# Editing a minibinder against a Nocardia DUF7264 protein

The surface covered by this binder was made of beta strands and their flanking loops, with exposed backbone, patches of nonpolar side chains and scattered acidic residues. It belonged to the target, a DUF7264 domain-containing protein from Nocardia.

Target sequence: MTTTPLFDPPPVHTLPVSWHGDLIVDFQNVDPDSVDPENPDPLNYDAGVTAYLDIKTSPTPQRFTATIVDSIASIRVESTVADAFAKKTKWAFILSYPGTPSTEIVVANGEIARYDGDT

Starting sequence of the 90-residue minibinder: SIPVPKPKNPKPLGLTADDIKKIILESKSPDEAIEKIARAIAKDFGISDDDIDINVDIELTINSDGTFRARIEVERDGFAKIFEFPEQPL

Computed backbone of the complex, before any changes:
Amino acid sequence: MTTTPLFDPPPVHTLPVSWHGDLIVDFQNVDPDSVDPENPDPLNYDAGVTAYLDIKTSPTPQRFTATIVDSIASIRVESTVADAFAKKTKWAFILSYPGTPSTEIVVANGEIARYDGDT
Amino acid sequence: SIPVPKPKNPKPLGLTADDIKKIILESKSPDEAIEKIARAIAKDFGISDDDIDINVDIELTINSDGTFRARIEVERDGFAKIFEFPEQPL
Repeated sequence: MTTTPLFDPPPVHTLPVSWHGDLIVDFQNVDPDSVDPENPDPLNYDAGVTAYLDIKTSPTPQRFTATIVDSIASIRVESTVADAFAKKTKWAFILSYPGTPSTEIVVANGEIARYDGDT
Repeated sequence: SIPVPKPKNPKPLGLTADDIKKIILESKSPDEAIEKIARAIAKDFGISDDDIDINVDIELTINSDGTFRARIEVERDGFAKIFEFPEQPL
């Protein structure tokens, strides 16, 4: 049995939010074959790729489009929106490749963590 | 910055729009077409009956005007690939 890349879990991270704080996150595309995996080499996102942060809120999930510059996909969610994200809400970072069919790939995922301890 | 590994040649779906059209036209019902598409997806991705944690979800719409669209999701434990065939003629 050979595991294909489709079935390898993507990196899991926790995204912190706090009351009245914007959710700001950058996702850096990196070479999976980097010589030093502790310091992976940046790679530019492919031309034509769109990147999204999906926050799996209930009842309706929300999708935030990243701004891509070279190897960095940047997302900013204003606090007025992010304040409503419950702790442990699932999120996924998705790359969308154009085509027929178009292809979306989850390349990172995790949960929202709230750090509202002073409230 | 959170490092994300670049997908290595994001595997294109081995099924084309023409393959889906052929399956639809050869099938007796939309449910039969969905089953055939699911089997083709399983073959393309090397998914066996032992892979119980892998989910394939197929949404197939066949319109009276002779068009179709399809959405195919293959997911496992947070990972997903989603293939969208836009509305197009049969």

However plausible they seem, the structures and binding effects described here were predicted, not measured.

The binder initially held on mainly through two segments. In its first strand, Ile2 and Val4 made backbone hydrogen bonds with target Asp26, Gln28 and Val30. In its fourth strand, Ala80, Ile82 and Glu84 paired with target Val106, Glu104 and Ser102. A script chose the edits, and each candidate was made from and compared with the current lead, the best design up to that point.

## Candidate 1: E84P

Proline replaced binder Glu84, whose backbone had hydrogen-bonded to that of target Ser102. Predicted affinity rose, and this candidate became the current lead.

Pro84 gave up that bond and rested against target Glu104. Elsewhere, binder Pro7 reached target Tyr97, while binder Pro10 left target Ile105. Removing a negative charge near Glu104 may have helped, as may proline's stiffening of the backbone.

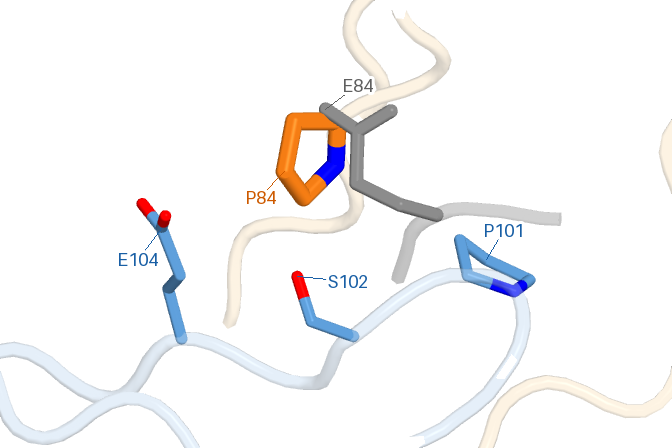
E84P, with the old side chain in gray, the new one in orange, and target Pro101, Ser102 and Glu104 in blue. In every panel, a dashed line is a polar contact in that particular model; the description keeps to bonds found in a majority of the models.

## Candidate 2: I82R

Binder Ile82, which lay against target Glu104 and paired with its backbone, was changed to arginine. Predicted affinity fell, so isoleucine stayed.

Arg82 kept the pairing and formed a salt bridge with target Asp54, but it also came close to the positive target Lys56. Repulsion, together with the loss of a nonpolar side chain well suited to strands, probably outweighed the new attraction.

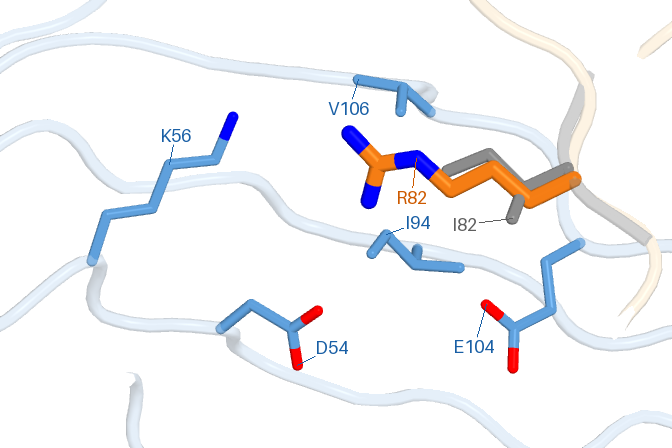
I82R beside target Asp54, Lys56, Ile94, Glu104 and Val106.

## Candidate 3: V4I

Binder Val4 nestled among target Phe27, Phe93 and Val107, and isoleucine enlarged it by one carbon. With predicted affinity about level, the edit was not kept.

Ile4 had the same neighbors and the same backbone bonds to target Gln28 and Val30, while contacts elsewhere came and went. This hydrophobic patch apparently accepted the extra bulk without rewarding it.

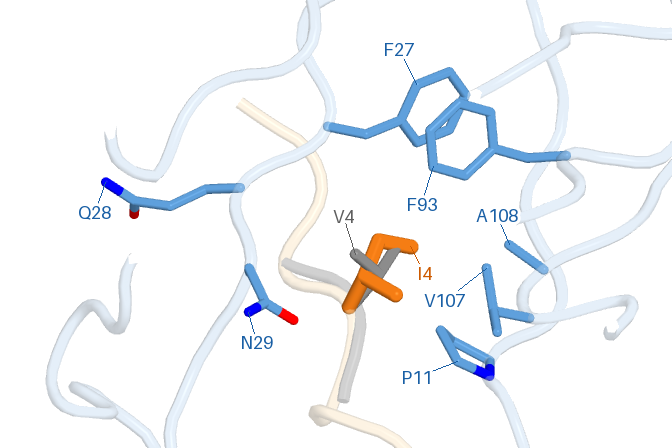
V4I among target Phe27, Gln28, Phe93 and Val107.

## Candidate 4: A80P

In the fourth strand, proline replaced binder Ala80, a backbone partner of target Val106. Predicted affinity hardly moved, and alanine remained.

Pro80 touched target Pro10 and Val106 and preserved the backbone bond. Proline has no amide hydrogen to donate, so that bond presumably used its carbonyl oxygen. The added contacts brought no evident benefit.

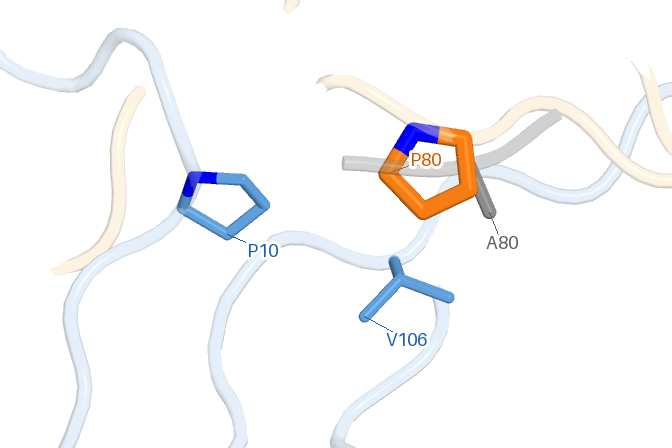
A80P with target Pro10 and Val106.

## Candidate 5: F79V

Binder Phe79, lying against target Phe7, Asp8 and Ile105 in the current lead, became valine. The result was a fall in predicted affinity, and the edit was dropped.

Val79 still met target Phe7 but exchanged its other partners for Pro9 and Pro10. A side chain that branches right beside the backbone may have fitted this spot awkwardly, although the contacts alone did not establish the cause.

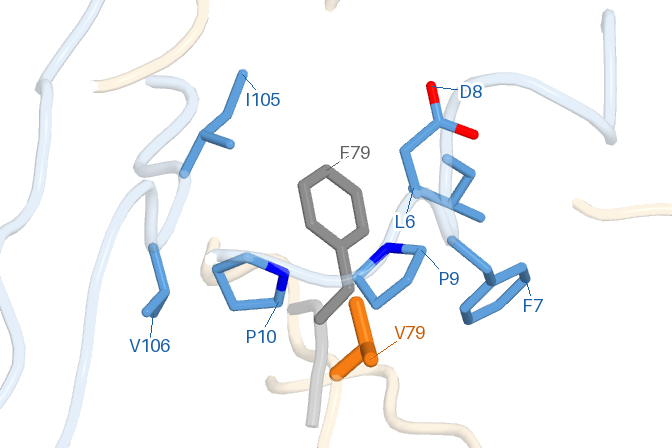
F79V near target Phe7, Asp8, Pro9, Pro10 and Ile105.

## Candidate 6: K8R

Arginine replaced binder Lys8, a loop residue that touched target Pro32 and formed a salt bridge with Asp33. Predicted affinity held steady, leaving the current lead in place.

Arg8 retained those interactions, adding a salt bridge to target Asp8 and a hydrogen bond to the backbone of Pro32. Charged groups give up water and mobility when they pair, which may have cancelled the gain.

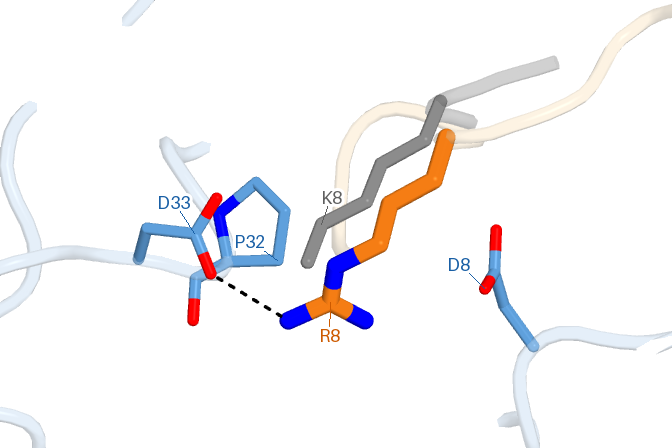
K8R with target Asp8, Pro32 and Asp33.

## Candidate 7: K81I

Binder Lys81, in the fourth strand, leaned on target Phe7 before being changed to isoleucine. A rise in predicted affinity followed, and K81I joined E84P in the current lead.

Ile81 contacted target Leu6, and binder Lys11 gained a backbone hydrogen bond to target Thr103. An uncharged, strand-favoring residue plausibly suited these largely nonpolar surroundings better than a flexible, charged lysine.

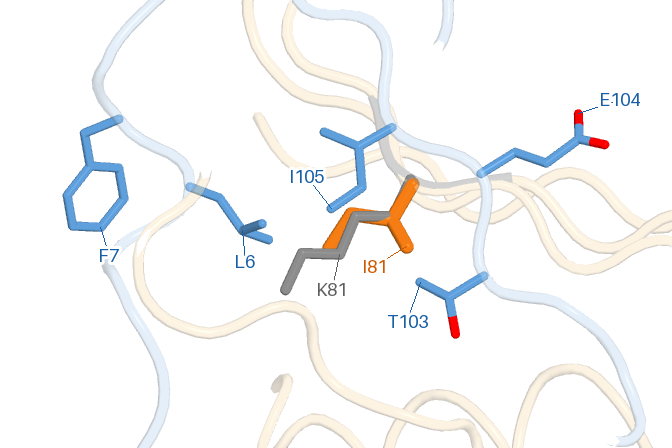
K81I alongside target Leu6, Phe7, Thr103 and Ile105.

## Candidate 8: F79Y

Binder Phe79 now touched target Leu6 and Ile105, and tyrosine added a hydroxyl to its ring. Predicted affinity was essentially unchanged, so the edit was set aside.

Tyr79 kept those partners and also reached target Pro5, Asp8 and Pro10. That stretch near the target's N terminus may be too mobile for extra contact to be worth much.

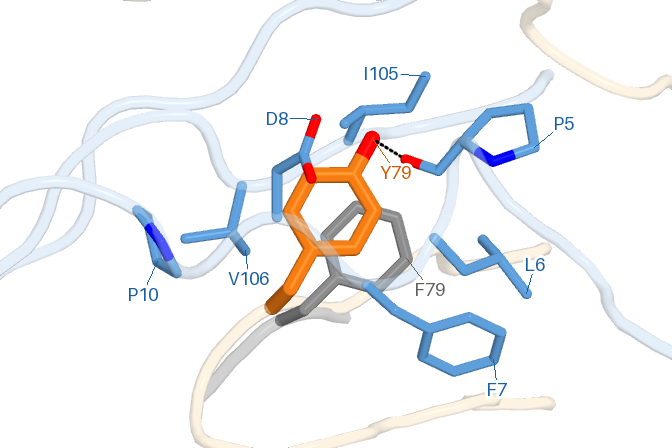
F79Y with target Pro5, Leu6, Asp8, Pro10 and Ile105.

## Candidate 9: I82H

Histidine took the place of binder Ile82, still a backbone partner of target Glu104. Predicted affinity fell, and the current lead kept isoleucine.

His82 maintained the bond and lay against Glu104, so no lost contact explained the fall. Both histidine and arginine are more polar than isoleucine and less inclined to form strands, suggesting a preference here for a nonpolar residue branched at its beta carbon.

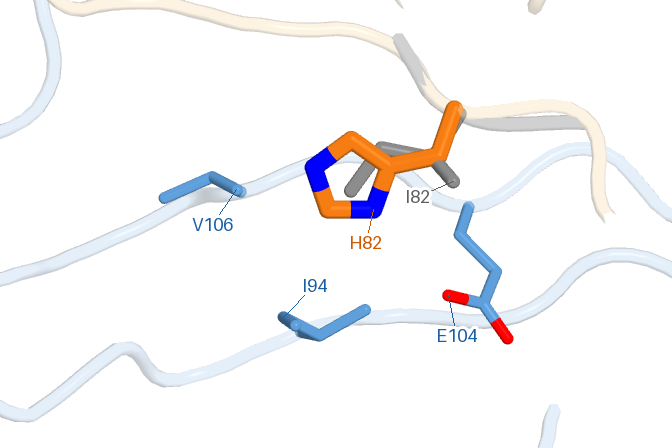
I82H beside target Ile94, Glu104 and Val106.

## Candidate 10: P84E

Binder Pro84, resting on target Glu104, was returned to glutamate. With this reversal predicted affinity fell, so proline was retained.

Glu84 recovered its backbone bond to target Ser102 but lacked the Glu104 contact. Among other shifts, binder Pro7 lost target Tyr97 and binder Lys11 lost its bond to target Thr103. As in candidate 1, proline's rigidity or neutrality seemed more valuable than the Ser102 bond.

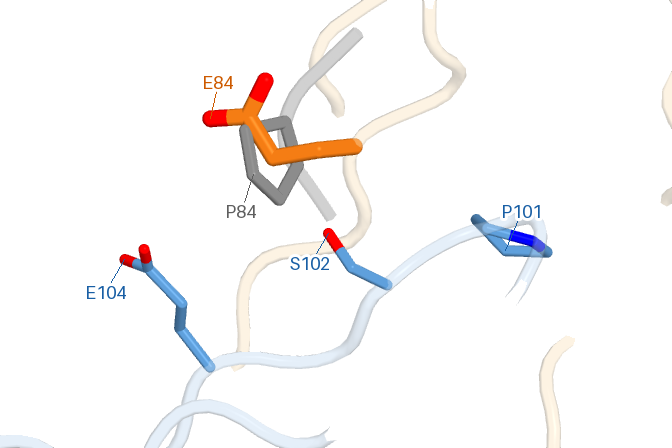
P84E with target Pro101, Ser102 and Glu104.

## Candidate 11: V4L

Leucine was tried in place of binder Val4, against target Phe27, Phe93 and Val107. Predicted affinity stayed about where it was, and valine was kept.

Leu4 held both aromatic rings and the backbone pairing, but traded target Val107 for Ala108. Nearby, binder Ile2 lost target Val25. Taken with V4I, this suggested that the patch tolerated several aliphatic shapes.

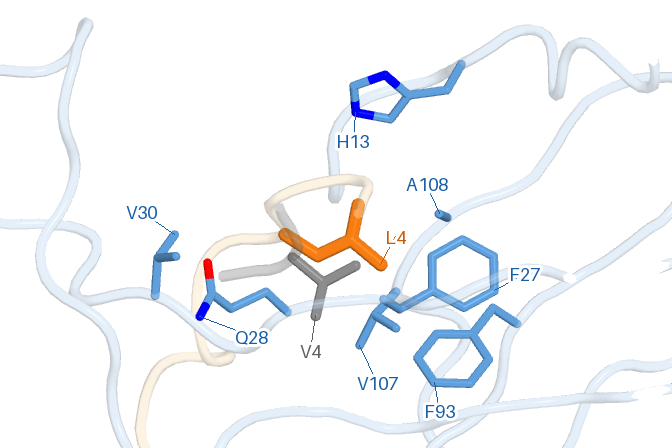
V4L among target Phe27, Phe93, Val107 and Ala108.

## Candidate 12: S1A

The binder's N-terminal Ser1, which touched target Asp26, became alanine. There was no clear change in predicted affinity, and the edit was not adopted.

Ala1 made the same contact, implying that the serine hydroxyl had contributed little.

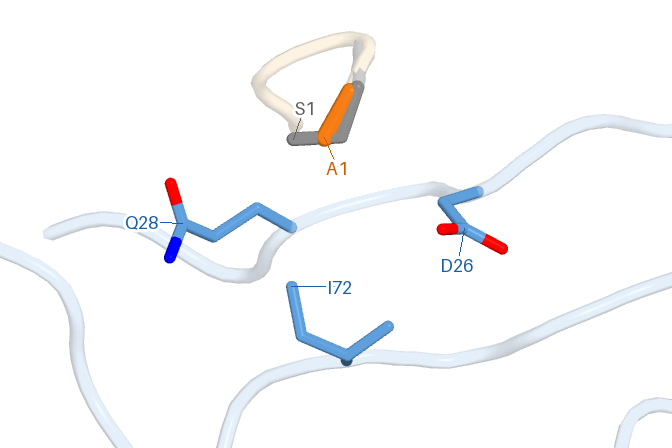
S1A near target Asp26, Gln28 and Ile72.

## Candidate 13: I81T

Threonine replaced binder Ile81, a neighbor of target Leu6. Predicted affinity remained level, and the current lead stood.

Thr81 only grazed target Thr103, Glu104 and Ile105, and binder Lys11 lost its bond to Thr103. Neither that bond nor the Leu6 contact therefore seemed essential. The earlier gain from K81I more likely came from removing lysine or from beta branching, which threonine shares.

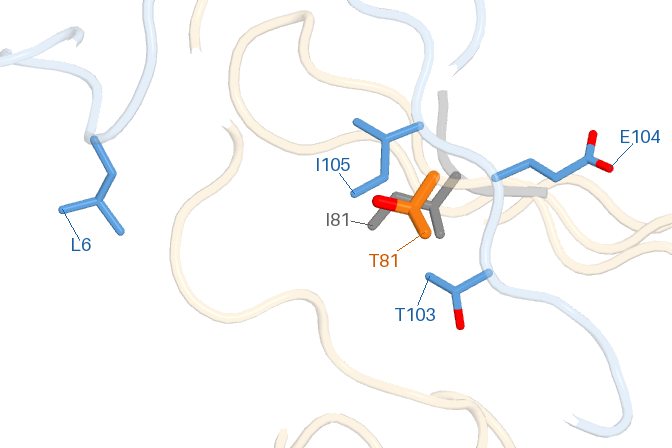
I81T with target Leu6, Thr103, Glu104 and Ile105.

## Candidate 14: I2W

Binder Ile2, which sat against target His13, Val25 and Phe27, was enlarged to tryptophan. The candidate roughly matched the current lead in predicted affinity and was not carried forward.

Trp2 kept those contacts and its backbone bonds while extending to target Leu15 and Trp91. The cost of positioning a large ring may have offset the wider hydrophobic coverage.

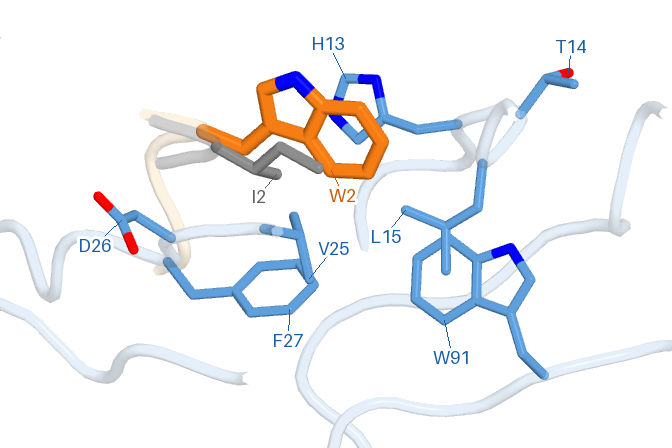
I2W among target His13, Leu15, Val25, Phe27 and Trp91.

## Candidate 15: P3F

Phenylalanine replaced binder Pro3, which met target Val30 from the first strand. Predicted affinity scarcely shifted, so proline stayed.

Phe3 touched target Gln28 and Pro40 as well as Val30, and binder Val4 gained target Tyr45. The contacts did not explain why these additions made no difference.

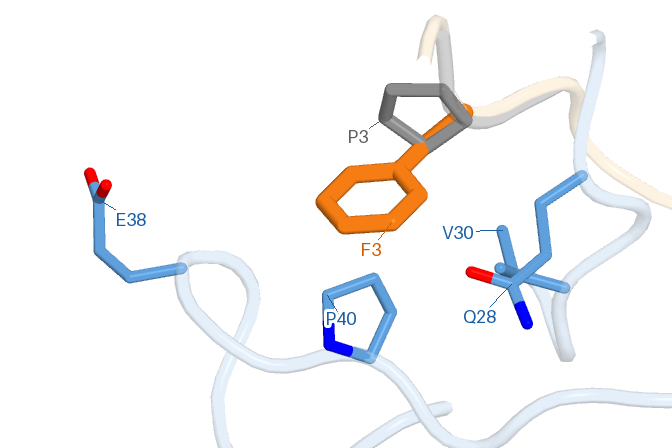
P3F beside target Gln28, Val30, Glu38 and Pro40.

## Candidate 16: P12N

Binder Pro12, a loop residue that just brushed target Thr103, became asparagine. This left predicted affinity much the same, and the edit was passed over.

Asn12 was similarly peripheral, probably explaining the indifference, although binder Pro10 and Ile81 both gained contact with target Ile105.

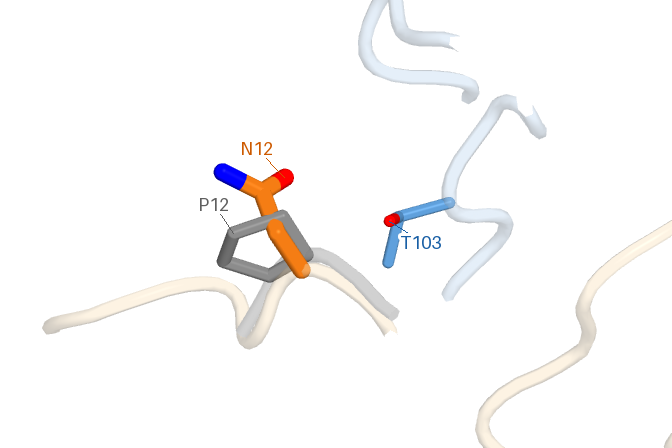
P12N near target Thr103.

## Candidate 17: F85G

Changing binder Phe85 to glycine removed a ring that had lain against target Pro101. Predicted affinity neither rose nor fell appreciably, and Phe85 remained in the current lead.

Gly85 made no lasting target contact, while binder Pro10 picked up target Ile105. Either the ring had contributed little or that adjustment compensated for it.

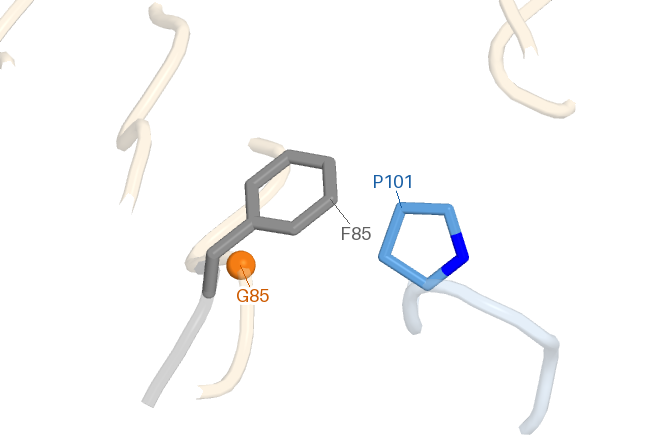
F85G with target Pro101.

## Candidate 18: F79G

Glycine replaced binder Phe79, removing the ring that touched target Leu6 and Ile105. Predicted affinity rose, making this candidate the current lead.

Gly79 only skimmed target Pro10, and the binder's own Pro10 settled against target Ile105. That contact had also appeared in candidates with no gain, so it was unlikely to be the whole explanation. Since tyrosine was neutral and valine unfavorable, glycine may have relieved local crowding or backbone strain that aromatic residues maintained and valine aggravated.

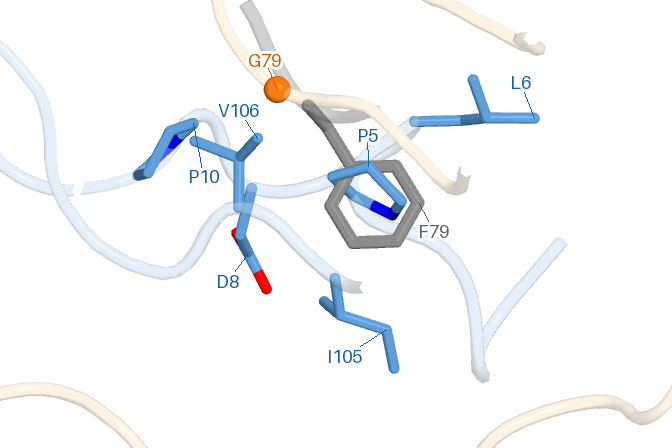
F79G near target Leu6, Asp8, Pro10 and Ile105.

## The design with E84P, K81I and F79G

Candidate 18 was the best design overall. It carried E84P, K81I and F79G, and its predicted affinity had risen far above that of the starting binder. Its interface was modelled with confidence.

Final sequence: SIPVPKPKNPKPLGLTADDIKKIILESKSPDEAIEKIARAIAKDFGISDDDIDINVDIELTINSDGTFRARIEVERDGGAIIFPFPEQPL

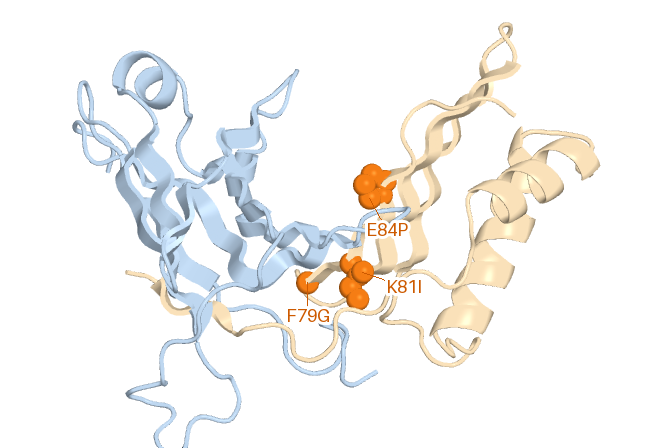
The whole final complex, with the target in pale blue, the binder in pale orange and the side chains that differ from the start as orange spheres.

## What this target wants from a binder

The predictions favored a binder that paired with the target's backbone along two stretches. Binder Ile2, Val4 and Lys6 bonded to target Asp26, Gln28 and Val30, while binder Ala80 and Ile82 bonded to target Val106 and Glu104.

Hydrophobic side chains at binder positions 2 and 4 covered the patch around target Phe27, and larger ones offered no predicted advantage. Binder Pro7 lay against target Leu95, Tyr97, Ile105 and Val107, binder Phe83 against target Pro101 and Thr103, and binder Lys6 formed a salt bridge with target Asp46, though none of these was tested by an edit. Either lysine or arginine at position 8 served to pair with target Asp33.

The clearest predicted preferences lay in the binder's fourth strand: glycine at 79, an uncharged beta-branched residue at 81, isoleucine at 82 and proline at 84. Positions 1, 3, 12, 80 and 85 tolerated the edits tried. The predictions argued against valine at 79, lysine at 81, arginine or histidine at 82 and glutamate at 84, and gave no reason to add bulk merely to touch more of the target.